The target was a bacterial protein containing a DUF4926 domain. The site lay across several β-strands and their adjoining loops, where hydrophobic side chains sat among charged, mostly acidic ones.

Target sequence: MNDTPKLFDVVALLEDIPDYRLSRGQVGTIVEELAPHVFEVEFSDDNGRTYALLALRSDQFIVLHYEPKLAA

The starting design was a helical minibinder of 81 residues: MSEEERNFASLLRILERADSEQLARYLMEALIRRAERASSVSRRFKEDFMRDVRRAIPGYGEELRRLADEIEAALRRKLRQ

Predicted complex (target, then binder):
């Protein structure tokens, strides 16, 4: 949860971004590190098409980590 | 506005809110790299974008002015198509 974001991390928005029609909780992927604490994030729709690509501060998202659910 | 031009605009939004010269410098260096990778931009976009970039950088320090000139030079090379 406190890991420094890095290229190709999957992230979720912590706030709405109305100018790009993005909502809190939407999931995207880091595609570039632009500066300390600033990242380019790509958001795709259900068909895999890019519908937003924008620079975000790292405080605008959290890095998601997949942890295996206990199947047994 | 093209997807590339919209992408440039998102970086500008963060630059406009930058609260330190160091952050502004990093963002402008990122803009140089973005401009060097761009396919093409319109002349109107370049003019409007560069006006906003220069308005957004804190003060008129030589380093930031030089970086703005570098961004514009890279964008100008993308007008030749």
């Amino acid at each position: 949860m406190n890991d420094t974001p890095k290229l190709f991390d999957v992230v979720a928005l912590l706030e709405d971004i109305p100018d790009y029609r993005l909502s809190r909780g939407q999931v995207g992927t880091i595609v570039e590190e632009l500066a300390p604490h600033v990242f380019e994030v790509e958001f795709s729709d259900d068909n895999g098409r890019t519908y937003a690509l924008l620079a975000l501060r790292s405080d605008q998202f959290i890095v998601l980590h997949y942890e295996p659910k206990l199947a047994a | 506005m093209s997807e590339e031009e919209r992408n440039f605009a998102s970086l500008l939004r963060i630059l406009e809110r930058a609260d330190s010269e160091q952050l502004a410098r990093y963002l402008m260096e990122a803009l140089i790299r973005r401009a060097e990778r761009a396919s093409s931009v319109s002349r109107r976009f370049k003019e409007d974008f560069m006006r906003d970039v220069r308005r957004a950088i804190p003060g008129y320090g030589e380093e930031l002015r030089r970086l703005a000139d570098e961004i514009e030079a890279a964008l100008r090379r993308k007008l030749r198509q």

Every verdict on binding came from a computed assessment of a modelled structure, and nothing was measured. The binder's first helix lay along target residues Leu53 to Leu56, while its second faced the stretch from target Glu32 to Glu40. Each trial altered the best design so far, the incumbent, and was judged against it.

In the first trial, Asn7Ile was predicted to make the binder less potent. Asn7, on helix 1, had rested against target Leu53 and hydrogen-bonded to both its backbone and target Glu40. The variant could not be placed reliably. An isoleucine side chain cannot donate a hydrogen bond, which probably suited it poorly to a spot beside a carboxylate.

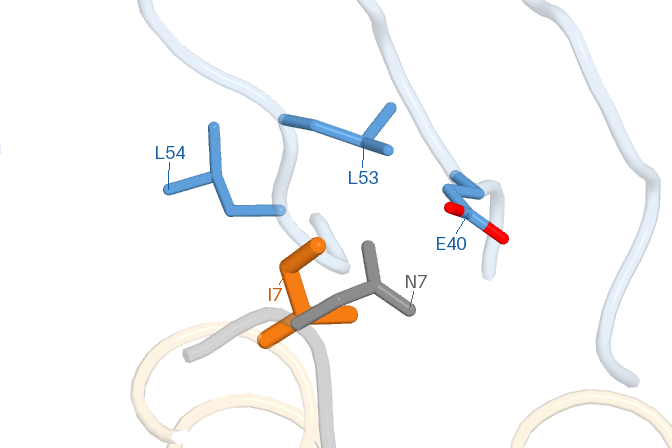
Asn7Ile beside target Glu40, Leu53 and Leu54, with the old side chain in gray, the new one in orange and target residues in blue. Here and below, any dashes link polar atoms that lie close in one sampled model; the discussion ignores those that don't recur across predictions.

Predicted binding under Ile14Leu was impaired. Further along helix 1, Ile14 had nestled against target Val38, Ala55 and Leu56, and with leucine no convincing complex emerged. The two side chains are isomers, so this hydrophobic patch seemed sensitive to shape.

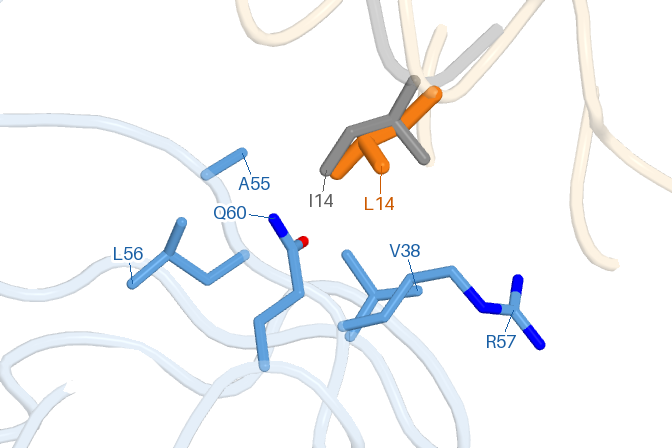
Ile14Leu with target Val38, Ala55, Leu56, Arg57 and Gln60.

Once Ile14Val/Tyr26Leu was made, the modelled interaction was undermined. Valine shortened the side chain that had filled that same patch, while leucine replaced a helix 2 ring lying on target Ala35 and Pro36. The binding geometry became uncertain, and neither change could be blamed alone.

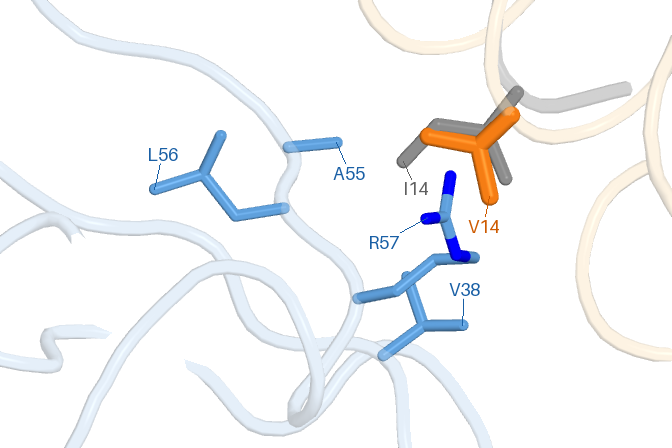
The Ile14Val change with target Val38, Ala55, Leu56 and Arg57.

Arg34Glu left the binder less potent in the prediction. Arg34, on helix 2, had formed a salt bridge with target Glu40. The variant had no dependable placement, but reversing the charge presumably turned attraction into repulsion.

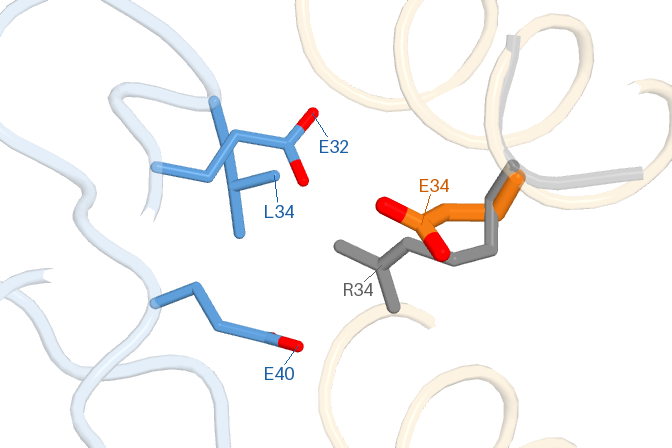
Arg34Glu laid onto the earlier design's pose, near target Glu32, Leu34 and Glu40.

Computed binding under Tyr26Glu was improved, and this variant became the incumbent. The tyrosine had covered target Ala35 and Pro36, whereas glutamate touched only Pro36. Elsewhere, binder Ser10 gained packing against target Ala55. The helices may have settled a little differently, though the contacts gave no clear explanation.

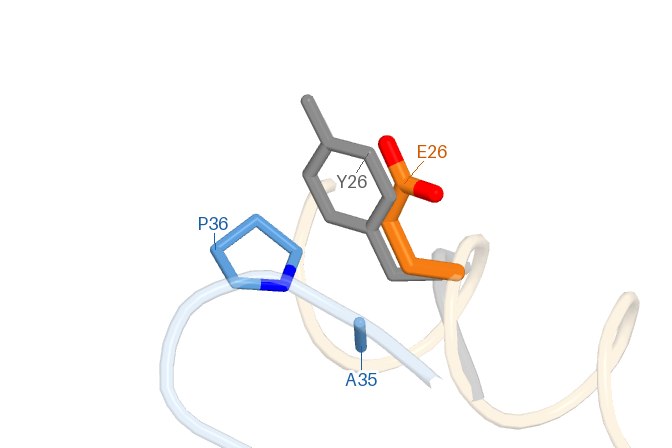
Tyr26Glu beside target Ala35 and Pro36.

With Ser10Arg, the predicted interaction was severely undermined. Ser10, on helix 1, had fitted closely among target Tyr20, Leu54 and Ala55, making a backbone hydrogen bond with Tyr20 and another bond to the main chain of Ala55. Arginine was probably much too large for that space, and the variant found no clear seat on the target.

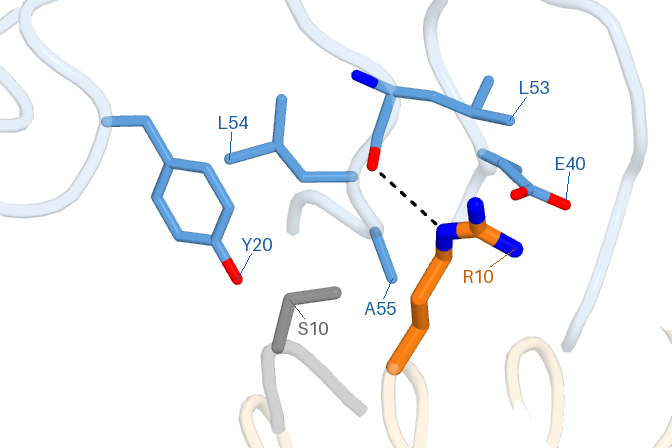
Ser10Arg among target Tyr20, Glu40, Leu53, Leu54 and Ala55.

Ala30Ser was expected to bind less potently than the incumbent. Ala30, on helix 2, had leaned on target Leu34. Serine kept that contact and added a hydrogen bond to the leucine's backbone, while binder Arg13 gained a salt bridge to target Asp19 and binder Leu27 reached target Ala35. These additions did not explain the loss, which might have reflected the cost of burying a hydroxyl or serine's lower helix propensity.

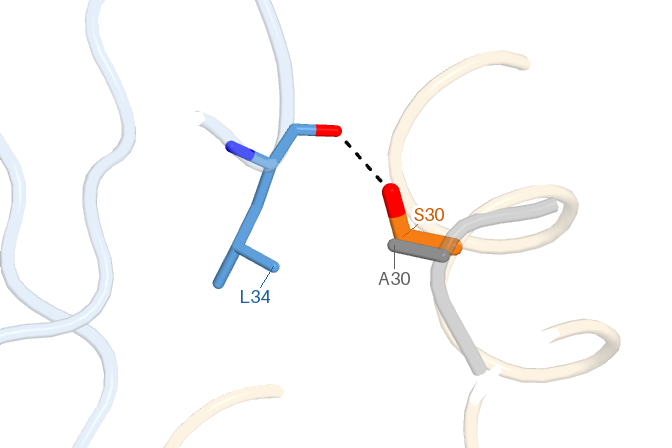
Ala30Ser next to target Leu34.

Modelled binding under Arg34Gly was greatly impaired. In this incumbent Arg34 held no persistent contact with the target, yet without it the complex was poorly defined. Glycine removed a positive charge near target Glu32 and Glu40 and may also have loosened helix 2.

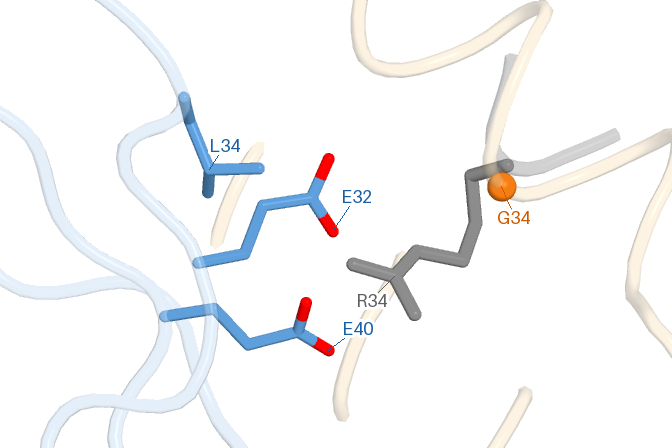
Arg34Gly with target Glu32, Leu34 and Glu40.

Once Arg34Gln/Val53Leu was introduced, the computed interaction weakened. Unlike the loosely engaged arginine, glutamine hydrogen-bonded to target Glu40, while binder position 53, on helix 3, had no lasting target contact before or after. Binder Asn7 traded its bond to the backbone of target Leu53 for packing on that residue, and binder Arg13 and Leu27 picked up target Asp19 and Ala35, respectively. The lost charge or backbone bond could have mattered, but the two changes were not separated.

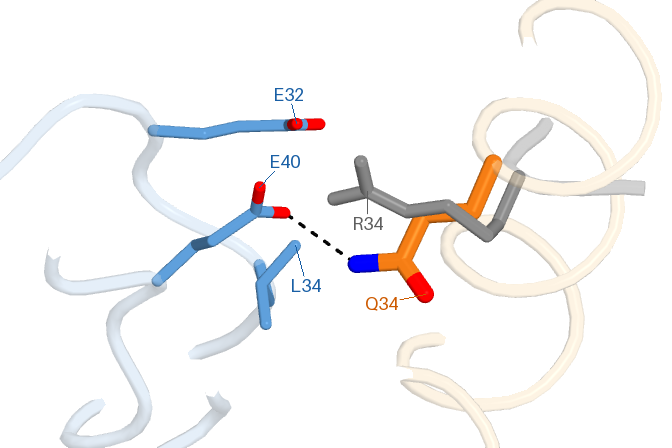
The Arg34Gln change with target Glu32, Leu34 and Glu40.

Arg33Met was predicted to render the binder far less potent. Arg33, on helix 2, had only grazed target Glu32 and Leu34, too little to explain why the variant lacked a trustworthy placement. Its positive charge may have complemented this acidic edge even without a fixed salt bridge.

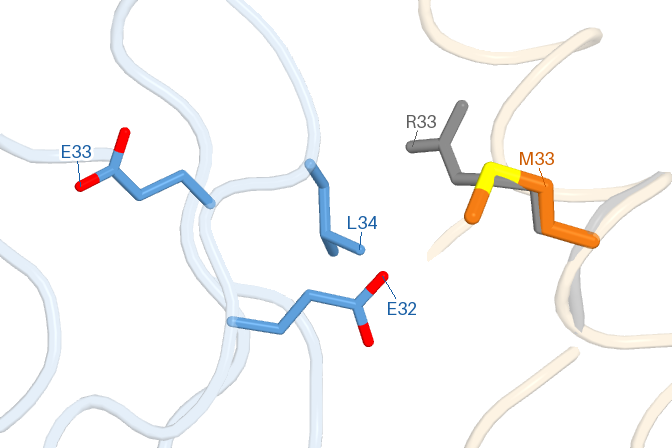
Arg33Met superposed on the earlier design's pose, near target Glu32, Glu33 and Leu34.

Predicted binding under Glu3Met was improved, and the change joined Tyr26Glu in the incumbent. Near the start of helix 1, Glu3 had merely brushed target Tyr51, whereas methionine lay against both Thr50 and Tyr51. A flexible nonpolar chain suits an aromatic neighbour, and shedding a negative charge may also have helped against an acidic target.

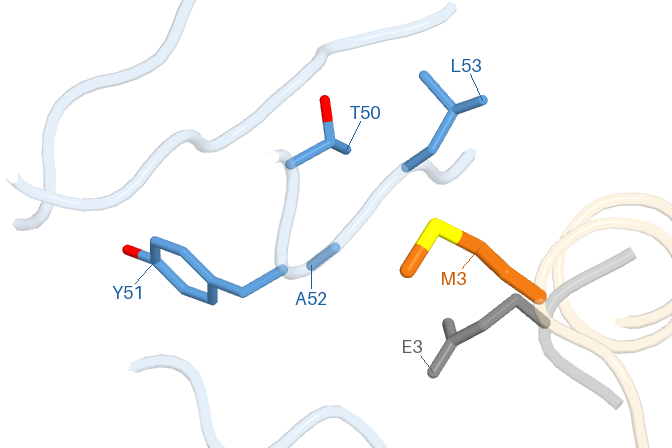
Glu3Met alongside target Thr50, Tyr51, Ala52 and Leu53.

Once Asn7Trp was made, the modelled interaction was strengthened, giving a new incumbent. Asparagine had touched target Leu53 and bonded to its backbone. The indole instead spread over target Leu34, Glu40, Leu53 and Leu54 and hydrogen-bonded to Glu40, although binder Leu11 lost its contact with target Leu34. Unlike isoleucine, tryptophan offered a donor along with its nonpolar surface, which plausibly made the difference.

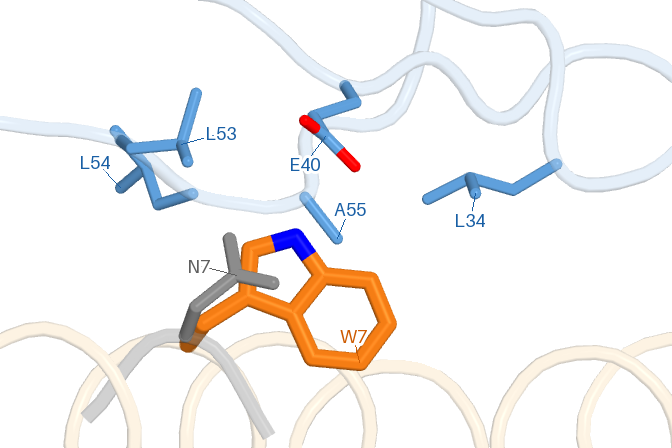
Asn7Trp among target Leu34, Glu40, Leu53, Leu54 and Ala55.

Arg34Lys was computed to leave the binder about as potent as the incumbent, and was not retained. Lysine formed a salt bridge with target Glu40 where arginine had had no stable partner. With binder Trp7 already engaging that carboxylate, the bridge perhaps added little.

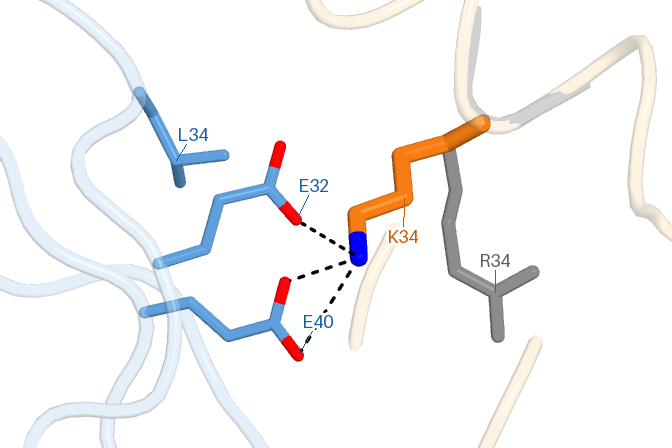
Arg34Lys with target Glu32, Leu34 and Glu40.

Expected binding under Asp48Glu was preserved, and the incumbent stood. Neither acid at this helix 3 position made a consistent contact with the target, so the extra methylene presumably had little to affect.

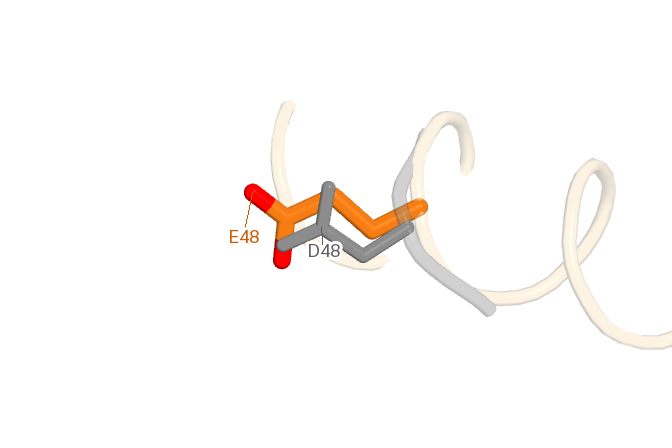
Asp48Glu on the binder, with no target residue near enough to draw.

With Trp7Asn/Arg34Lys, the predicted interaction was strengthened, and both changes were carried forward. Asn7 gave up the indole's broad coverage but bonded to target Glu40 and the backbone of target Leu53, and binder Leu11 regained target Leu34. Binder Lys34 now lay against that leucine as well as bridging to Glu40. Lysine had been neutral alongside tryptophan, and asparagine had trailed tryptophan alongside arginine, so the two positions appeared coupled. Perhaps the indole took up room on target Leu34 that lysine could otherwise use.

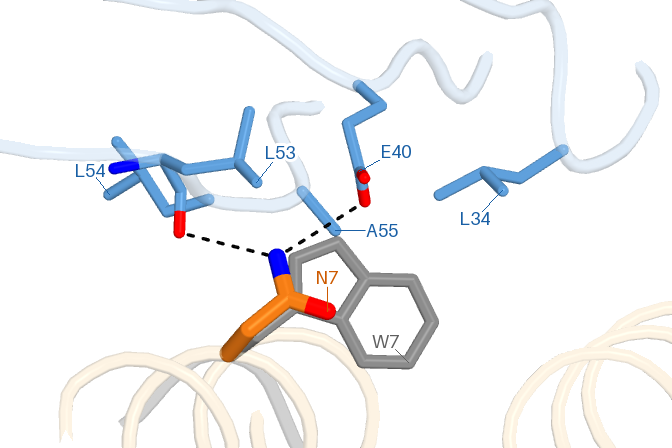
The Trp7Asn change among target Leu34, Glu40, Leu53, Leu54 and Ala55.

Arg17Glu left predicted potency about level with the incumbent and was not adopted. Arg17, on helix 1, had sat close to the like charge of target Arg57, and glutamate turned that pairing into a salt bridge. Solvent may have screened the charges enough to make it worth little.

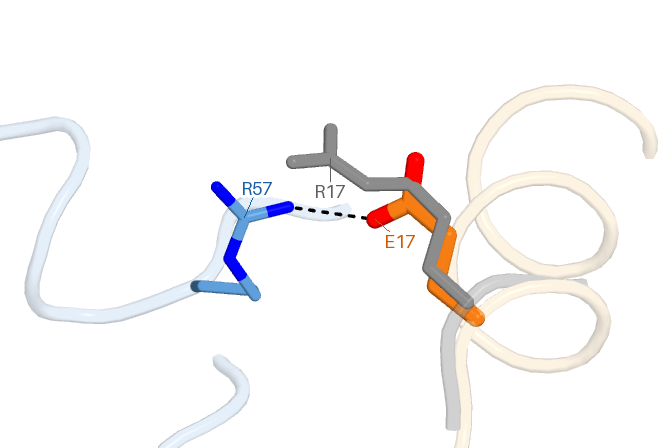
Arg17Glu opposite target Arg57.

Modelled binding under Arg17Lys was likewise preserved, leaving the incumbent in place. Lysine kept the charge but, where arginine had approached target Arg57, made no regular contact. This again suggested a tolerant position.

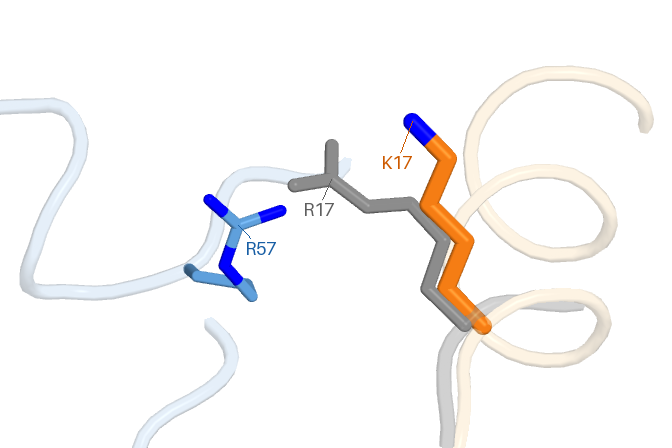
Arg17Lys opposite target Arg57.

The best design overall carried Glu3Met/Tyr26Glu/Arg34Lys. It had a confidently modelled interface and was predicted to bind far better than the start.

Final sequence: MSMEERNFASLLRILERADSEQLARELMEALIRKAERASSVSRRFKEDFMRDVRRAIPGYGEELRRLADEIEAALRRKLRQ

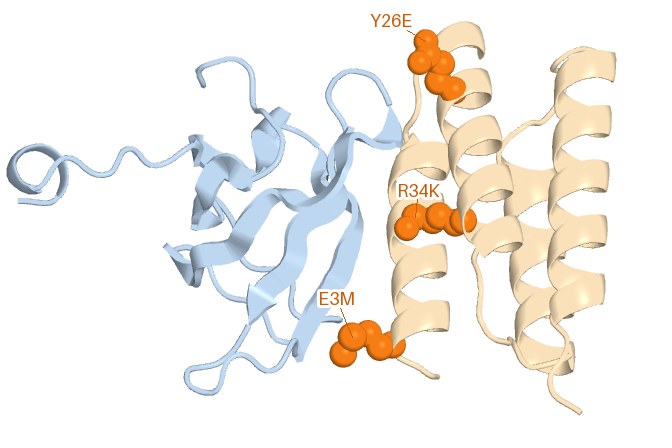
The whole final complex, with the target in pale blue, the binder in pale orange and side chains that differ from the start as orange spheres.

On helix 1, the predictions favored methionine at position 3 against target Thr50 and Tyr51, a hydrogen-bond donor at 7 near target Glu40 and Leu53, a small serine at 10 against target Tyr20, Leu54 and Ala55, and isoleucine at 14 on the patch around target Val38. On helix 2, they favored glutamate over tyrosine at 26, alanine at 30 against target Leu34, and positive side chains at 33 and 34 facing the acidic edge, with binder Lys34 best paired with Asn7. Binder Leu11 and Leu27 supplied further packing, and Arg13 and Arg37 bridged to target Asp19 and Glu32, though none of these was varied. Binder positions 17 and 48 were indifferent to the changes tried. The predictions disfavored isoleucine at 7, bulk at 10, leucine at 14, a hydroxyl at 30, and removal or reversal of the positive charges tested at 33 and 34.